Substitutions in a nanobody against a bacterial HipA N-terminal domain protein

A proline in a surface loop, cupped by three side chains of the starting nanobody, was the landmark of a site otherwise rich in glutamates. The target was a bacterial HipA N-terminal subdomain 1 domain-containing protein. Structures and outcomes alike came from computer prediction, and none was measured in an assay.

Target sequence: MGRIANVYYQGRLAGELEEVSNVEYTFAYSESYLIDGVPISFLLPLRQEPYTSEELLPFFDNLVSEGWLQKMQSQYQNIDEHDRFGLLVSNGKDLVGAVTVEPREAEDGTEE

Starting nanobody sequence: EVQLVESGGGLVQAGGSLRLSCVASGITLSKYLLAWYRQPPGNERDWVATIRRAGTYYADSVKGRFTVSRDNAKNTLYLQMNSLEPEDTATYYCWDFRNKIWGQGTLVTVSS

A model of the two together, with the target as the first chain:
Amino acid sequence: MGRIANVYYQGRLAGELEEVSNVEYTFAYSESYLIDGVPISFLLPLRQEPYTSEELLPFFDNLVSEGWLQKMQSQYQNIDEHDRFGLLVSNGKDLVGAVTVEPREAEDGTEE
Amino acid sequence: EVQLVESGGGLVQAGGSLRLSCVASGITLSKYLLAWYRQPPGNERDWVATIRRAGTYYADSVKGRFTVSRDNAKNTLYLQMNSLEPEDTATYYCWDFRNKIWGQGTLVTVSS
């Protein structure tokens, strides 16, 4: 059960955020963005190696926390408020700051 | 018993090619986040390549020369290394982020 989201900075594709499992998250800048982009956060300096974490990476989790007043919207969306990745993606066009997040179709055949 | 077993290393002249394999036993390799690292003699372990559902990623020093791939049916991660240089001399390790295990390594020596 993996979910992938595209991450945009100022309307430009910056990279891909992936929930590999509920304890495995990764973000990587796209190759084209690394050429002349700016880091989306000081917590995520530009680098080619993917970032990995056992929880939603702090930068993205903070975007969810800053949007917590969207609790009514999450109830309408039928998303568990503890599902931080789901909250990020479902509100991805309404996040504060220059970052937007959009879901990418998860492929069939995800296995554990 | 859980193990990752690397193979395919050896002595090769500069400009040559090798294909490394990493076979899992006792576990299923993650389909989404697999990586190769290398440790030059007397130095720290360096990231080489990562394969994700979203794409493949390479350190600048190997980009265009190395290709990471996997065969889920054989539970095997591969690293195709072309145009080898003496600076590629290292013990190469595979890493499975989901299971948090390293292999024992396979030594690659590139002579000039």

Residues were numbered sequentially along each chain, not by an antibody scheme. At the outset, binder Trp47, Thr50 and Tyr57 surrounded that proline, target Pro50, and all three binding loops, CDR1 to CDR3, reached the target. Each step altered the parent sequence, meaning the best design up to that point.

The first step put arginine in place of binder Phe97, in CDR3, and predicted affinity was lower. The phenyl ring had rested against target Glu24 and Thr52, whereas the variant could not be placed reliably on the target. A flexible, charged chain was apparently no substitute for the ring, even beside a glutamate, and Phe97 stayed.

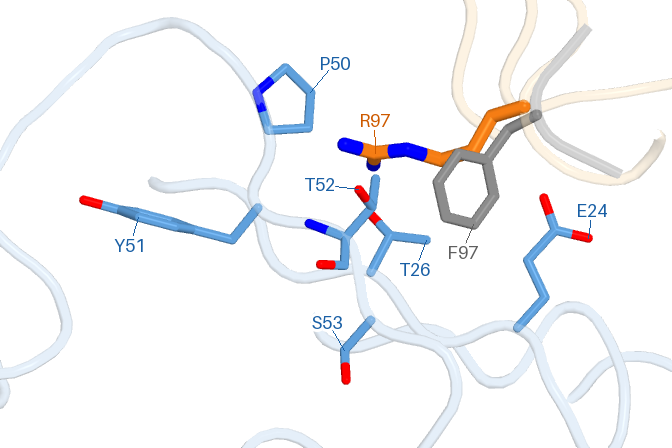
Arginine in place of binder Phe97, overlaid on the parent's pose, with the old side chain gray, the new one orange and target residues, including Glu24 and Thr52, blue. These views use one predicted model apiece and draw its polar contacts as dashes; only those that persist from model to model count as bonds in the text.

Phenylalanine in place of binder Arg52, in CDR2, was predicted to weaken binding. The arginine had formed a salt bridge with target Glu18 and hydrogen bonds to target Thr26 and the Glu16 backbone. No dependable complex emerged for the variant, which was dropped. A bulky ring unable to make such bonds probably suited this polar strand surface poorly.

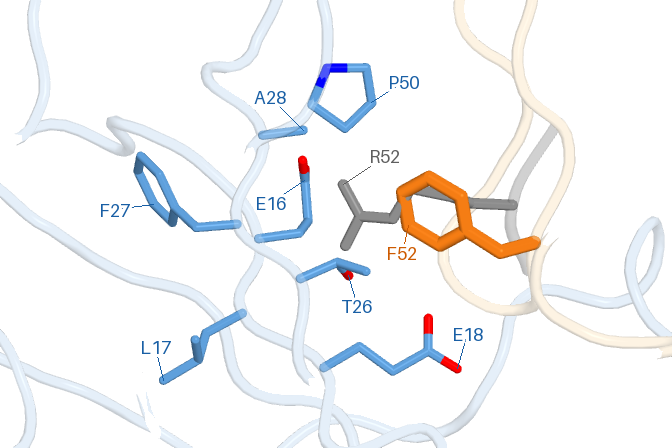
Phenylalanine in place of binder Arg52, with target Glu16, Glu18 and Thr26.

With threonine in place of the neighboring binder Arg53, predicted affinity fell, and the parent sequence stood. Arginine had donated a hydrogen bond to the backbone of target Gly2 and lain against target Ile4. The variant's position was uncertain, but threonine may have been too short to reach them.

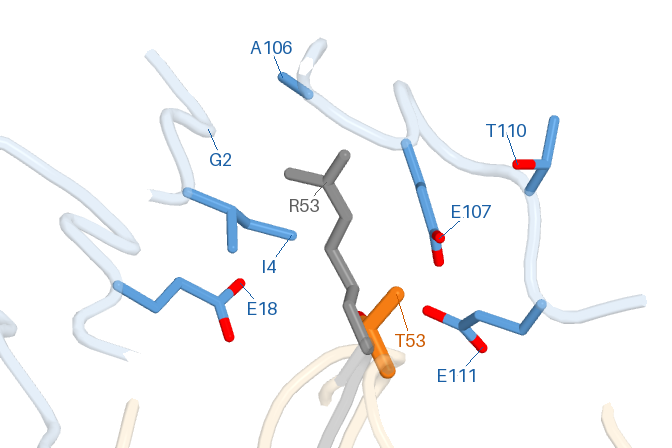
Threonine in place of binder Arg53, with target Gly2, Ile4 and Glu18.

The next step combined glutamine in place of binder Ser30 with arginine in place of Lys31, both in CDR1, and predicted affinity was higher. Position 30 had no consistent target contact before or after. Lys31 had leaned on target Glu111, while Arg31 only grazed target Thr110. Elsewhere, binder Ala54 gained packing against target Ile4 and a backbone hydrogen bond to target Arg104, and binder Phe97 reached target Glu54. The substituted residues' own contacts did not explain the gain, and neither could be credited alone. Both entered the parent sequence.

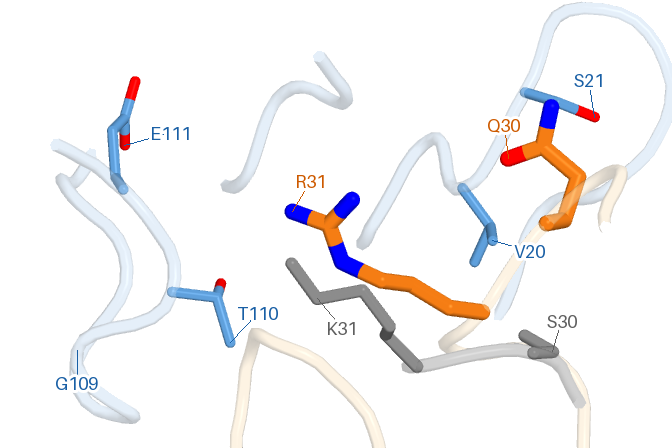
Glutamine and arginine in place of binder Ser30 and Lys31, with target Thr110 and Glu111.

Isoleucine in place of binder Phe97 was predicted to weaken binding greatly. In this parent sequence the ring lay across target Glu24, Thr52, Ser53 and Glu54, and without it no trustworthy arrangement was found. Hydrophobicity alone seemed insufficient, perhaps because a branched chain lacks the ring's flat face. Phenylalanine was retained.

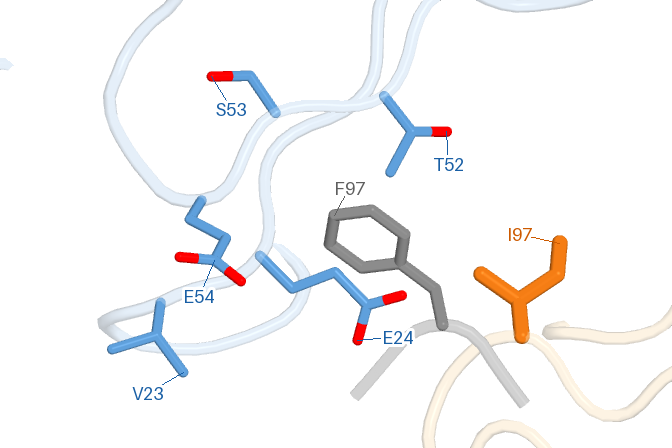
Isoleucine in place of binder Phe97, with target Glu24, Thr52, Ser53 and Glu54.

Aspartate in place of binder Ala54, in CDR2, gave a much lower predicted affinity and was discarded. Alanine had fitted against target Ile4 while its backbone bonded to target Arg104. The variant's contacts could not be established, but aspartate would bring extra bulk and a negative charge close to target Glu16 and Glu18, and either might have hurt.

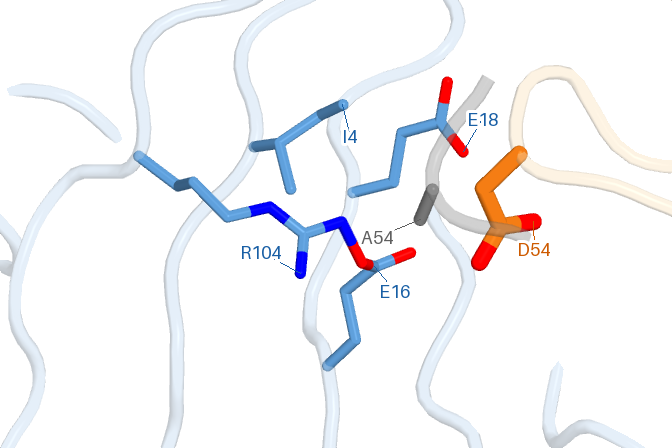
Aspartate in place of binder Ala54, with target Ile4, Glu16, Glu18 and Arg104.

Threonine in place of binder Arg52, together with lysine in place of Arg53, lowered predicted affinity. Arg52 had been lying against target Glu18 and Thr26. Arg53 had engaged the target through a hydrogen bond to the Gly2 backbone, packing with Ala106 and a salt bridge with Glu111. The double variant had no well-defined binding mode and was set aside, and this step alone could not show which substitution was responsible.

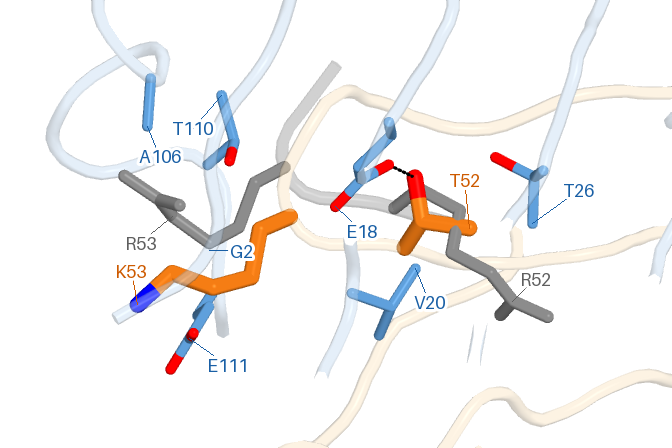
Threonine and lysine in place of binder Arg52 and Arg53, with target Gly2, Glu18, Thr26 and Glu111.

Tyrosine in place of binder Phe97 left predicted affinity essentially unchanged. Of the ring's former target partners it kept Thr52, and it added a hydrogen bond to target Glu49. Binder Arg52 gained a salt bridge with target Glu16 and a hydrogen bond to the target Thr26 backbone, while binder Trp47 lost its packing against target Pro50. This even exchange suggested that an aromatic ring was the important feature at position 97. The parent sequence kept phenylalanine.

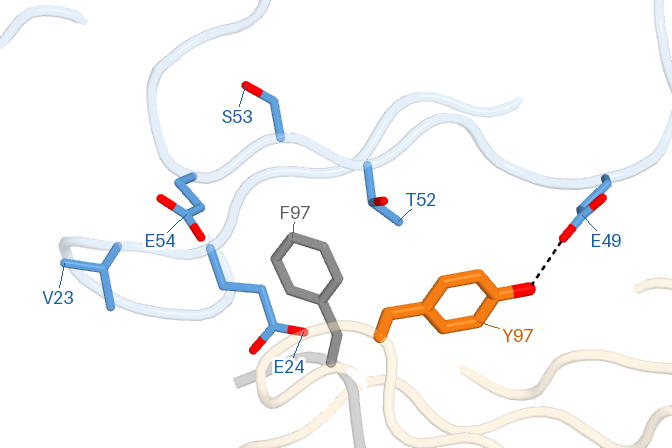
Tyrosine in place of binder Phe97, with target Glu24, Glu49 and Thr52.

Glutamate in place of binder Ala54 was predicted to weaken binding sharply, so alanine remained. The variant settled into no reliable position from which to meet target Ile4 and Arg104, as alanine had. Lengthening the acidic side chain had not solved the problem seen with aspartate, consistent with crowding, charge repulsion or both.

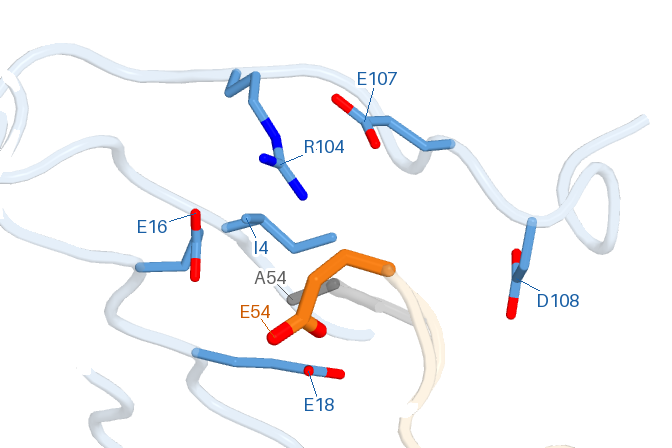
Glutamate in place of binder Ala54, overlaid on the parent's pose, with target Ile4, Glu16, Glu18 and Arg104.

When glutamine was put in place of binder Tyr58, in CDR2, predicted affinity was lower. The tyrosine had only brushed target Gln48, yet the variant's placement became uncertain, and it was not kept. Direct contacts did not account for this, although the ring may have supported the binder's own structure.

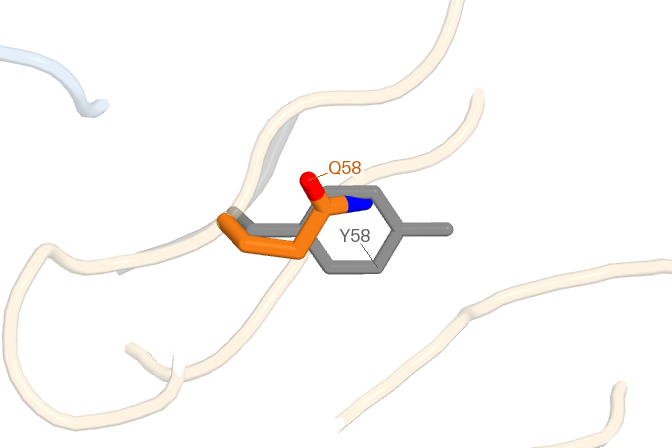
Glutamine in place of binder Tyr58, with no target residue near enough to be drawn.

Threonine in place of binder Arg52, this time alone, was predicted to strengthen binding. Where arginine had rested against target Glu18 and Thr26, threonine made a hydrogen bond to Glu18. The backbones of binder Arg53 and Arg98 gained hydrogen bonds to target Glu18 and Glu24, respectively, although Arg53 lost its bond to target Gly2 and binder Asp96 came near the like charge of target Glu24. A small polar residue plausibly let the CDR2 backbone approach Glu18, which bulky phenylalanine would not have done. The result also pointed to Lys53 as the liability in the earlier pair. Threonine joined the parent sequence.

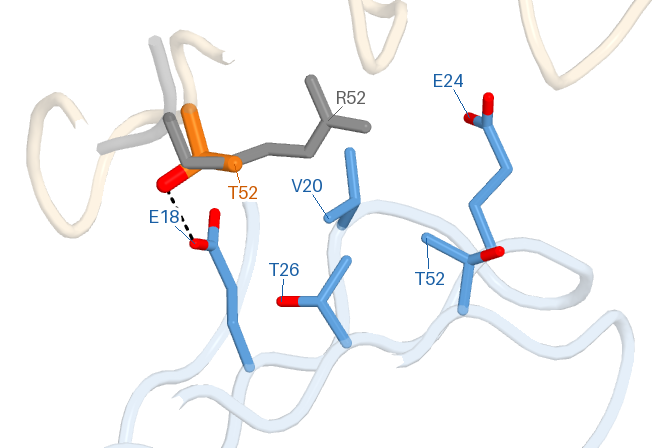
Threonine in place of binder Arg52, with target Glu18, Val20 and Thr26.

Glutamine in place of binder Tyr32, in CDR1, and asparagine in place of Tyr57, in CDR2, together made predicted affinity far lower. Tyr32 had made only glancing contact with target Val20 and Glu24, whereas Tyr57 had hydrogen-bonded to target Glu16 and covered target Ala28 and Pro50. The variant yielded no credible complex. Loss of the Tyr57 ring seemed the likelier cause, but the substitutions were not tested separately, and both tyrosines stayed.

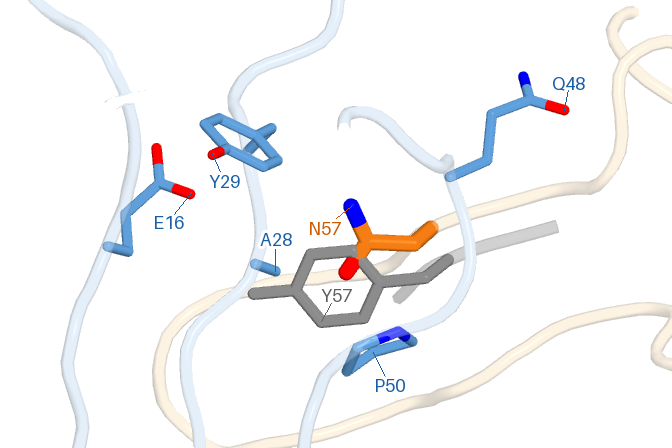
Asparagine in place of binder Tyr57, with target Glu16, Ala28 and Pro50.

Glutamate in place of binder Phe97 brought a large fall in predicted affinity and was rejected. The ring had been lying on target Thr52 and Ser53, and no contacts could be confidently assigned to its replacement. Like arginine and isoleucine, glutamate lacked an aromatic face, and it may also have been repelled by target Glu24 and Glu54.

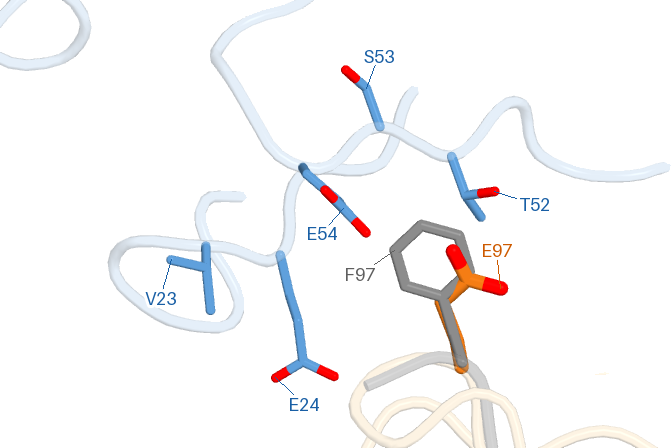
Glutamate in place of binder Phe97, overlaid on the parent's pose, with target Glu24, Thr52, Ser53 and Glu54.

With asparagine in place of binder Arg53, predicted affinity was much lower. Arginine had packed against target Ala106 and formed a salt bridge with target Asp108, while its backbone bonded to target Glu18. The variant could not be positioned with confidence, and arginine remained. Since lysine had also fared poorly, charge alone seemed insufficient, and the reach and hydrogen bonding of the guanidinium group probably mattered.

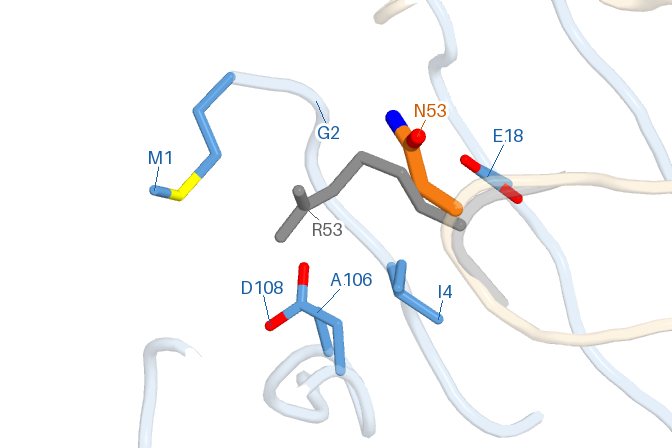
Asparagine in place of binder Arg53, overlaid on the parent's pose, with target Glu18, Ala106 and Asp108.

Proline in place of binder Thr50, at the start of CDR2, was predicted to weaken binding severely. Threonine had sat against target Pro50, and the variant had no reliable fit to the target. Proline removes a backbone hydrogen bond donor and restricts the chain, so it may have distorted the strand supporting CDR2. It was not carried forward.

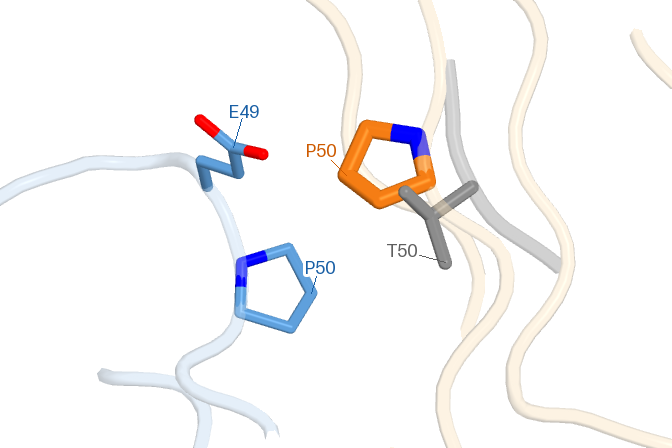
Proline in place of binder Thr50, overlaid on the parent's pose, with target Glu49 and Pro50.

Proline in place of binder Ala54 lowered predicted affinity, leaving the parent sequence as it was. The ring packed against target Ile4 and Glu18, but alanine's backbone hydrogen bonds to target Glu18 and Arg104 were gone. Binder Thr52 and Arg53 also lost their bonds to Glu18, although Arg53 regained the target Gly2 backbone. Proline has no amide hydrogen, which probably undid the network around that glutamate.

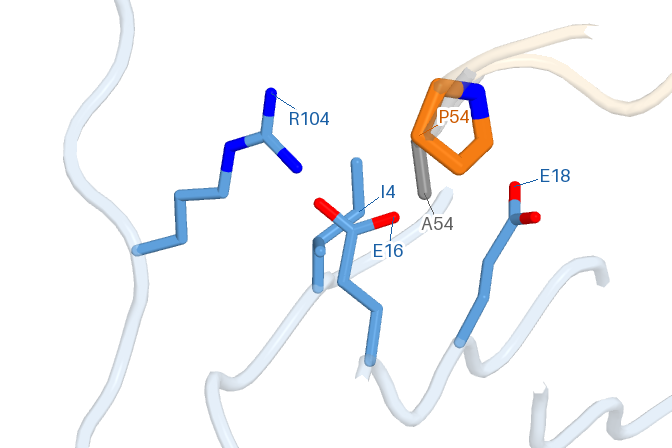
Proline in place of binder Ala54, with target Ile4, Glu18 and Arg104.

Arginine in place of binder Ala54 made predicted affinity far lower and was dropped. Alanine's contacts with target Ile4, Glu18 and Arg104 gave way to an ill-defined complex. Because both positive and negative side chains had now failed here, limited room seemed a better explanation than the sign of the charge.

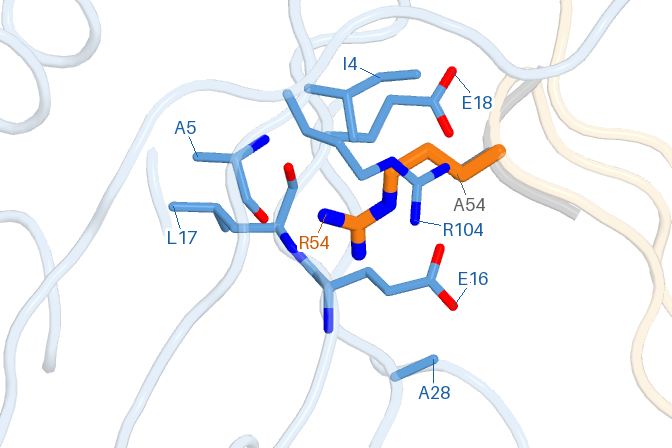
Arginine in place of binder Ala54, overlaid on the parent's pose, with target Ile4, Glu16, Glu18 and Arg104.

Arginine in place of binder Gly55, one position further along CDR2, raised predicted affinity. Glycine had made no lasting target contact, whereas arginine formed a salt bridge with target Glu16. The binder shifted, bringing its Leu33 against target Glu24 and giving its Arg53 a hydrogen bond to the target Val20 backbone. Backbone bonds from binder Ala54 to target Arg104 and from binder Arg98 to target Glu24 were lost. The new charge pair, made from a previously unused position, probably helped outweigh those losses, and the substitution was kept.

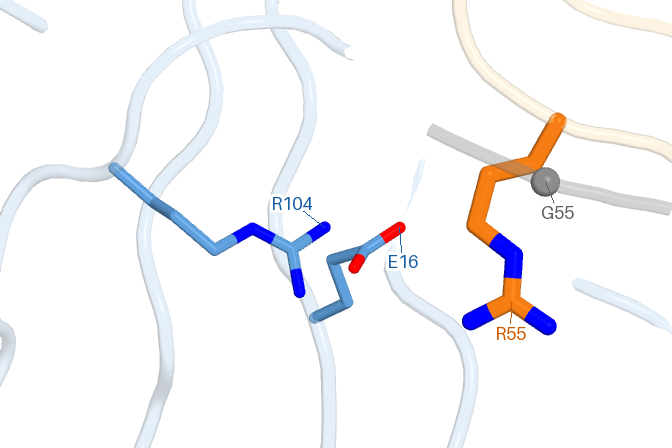
Arginine in place of binder Gly55, with target Glu16 and Arg104.

The best design overall thus carried Gln30, Arg31, Thr52 and Arg55. Its predicted affinity was far higher than that of the starting nanobody, although its interface was modelled with only moderate confidence.

Final nanobody sequence: EVQLVESGGGLVQAGGSLRLSCVASGITLQRYLLAWYRQPPGNERDWVATITRARTYYADSVKGRFTVSRDNAKNTLYLQMNSLEPEDTATYYCWDFRNKIWGQGTLVTVSS

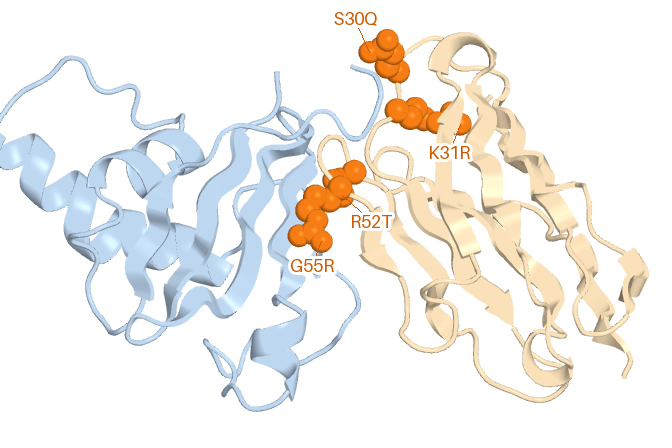
The whole final complex, with the target pale blue, the binder pale orange and the side chains that differ from the start as orange spheres.

Taken together, the predictions favored a binder that covered target Pro50 and offered polar partners to the surrounding glutamates. Binder Trp47, Thr50 and Tyr57 enclosed the proline. Binder Tyr37 and Asp60 hydrogen-bonded to target Glu49 and Gln48, and binder Lys63 and Lys100 paired with target Glu31 and Glu54, although these four positions and Trp47 were never varied. In CDR2 the predictions favored a small hydrogen-bonding residue at 52, arginine at 53, alanine at 54 with its backbone free to meet target Glu18, and arginine at 55 to reach target Glu16. In CDR3 they favored phenylalanine or tyrosine at 97 against target Thr52, and in CDR1 they favored Gln30 and Arg31 as a pair.

The predictions disfavored nonaromatic residues at binder position 97, a large nonpolar ring at 52, shorter side chains at 53, larger or charged ones at 54, and proline at 50 or 54. They also went against replacing Tyr58, or Tyr32 and Tyr57 together, with amide side chains. Acidic as the site was, added positive charge was no general remedy, and it was predicted to help where the side chain appeared to have both room and a carboxylate within reach.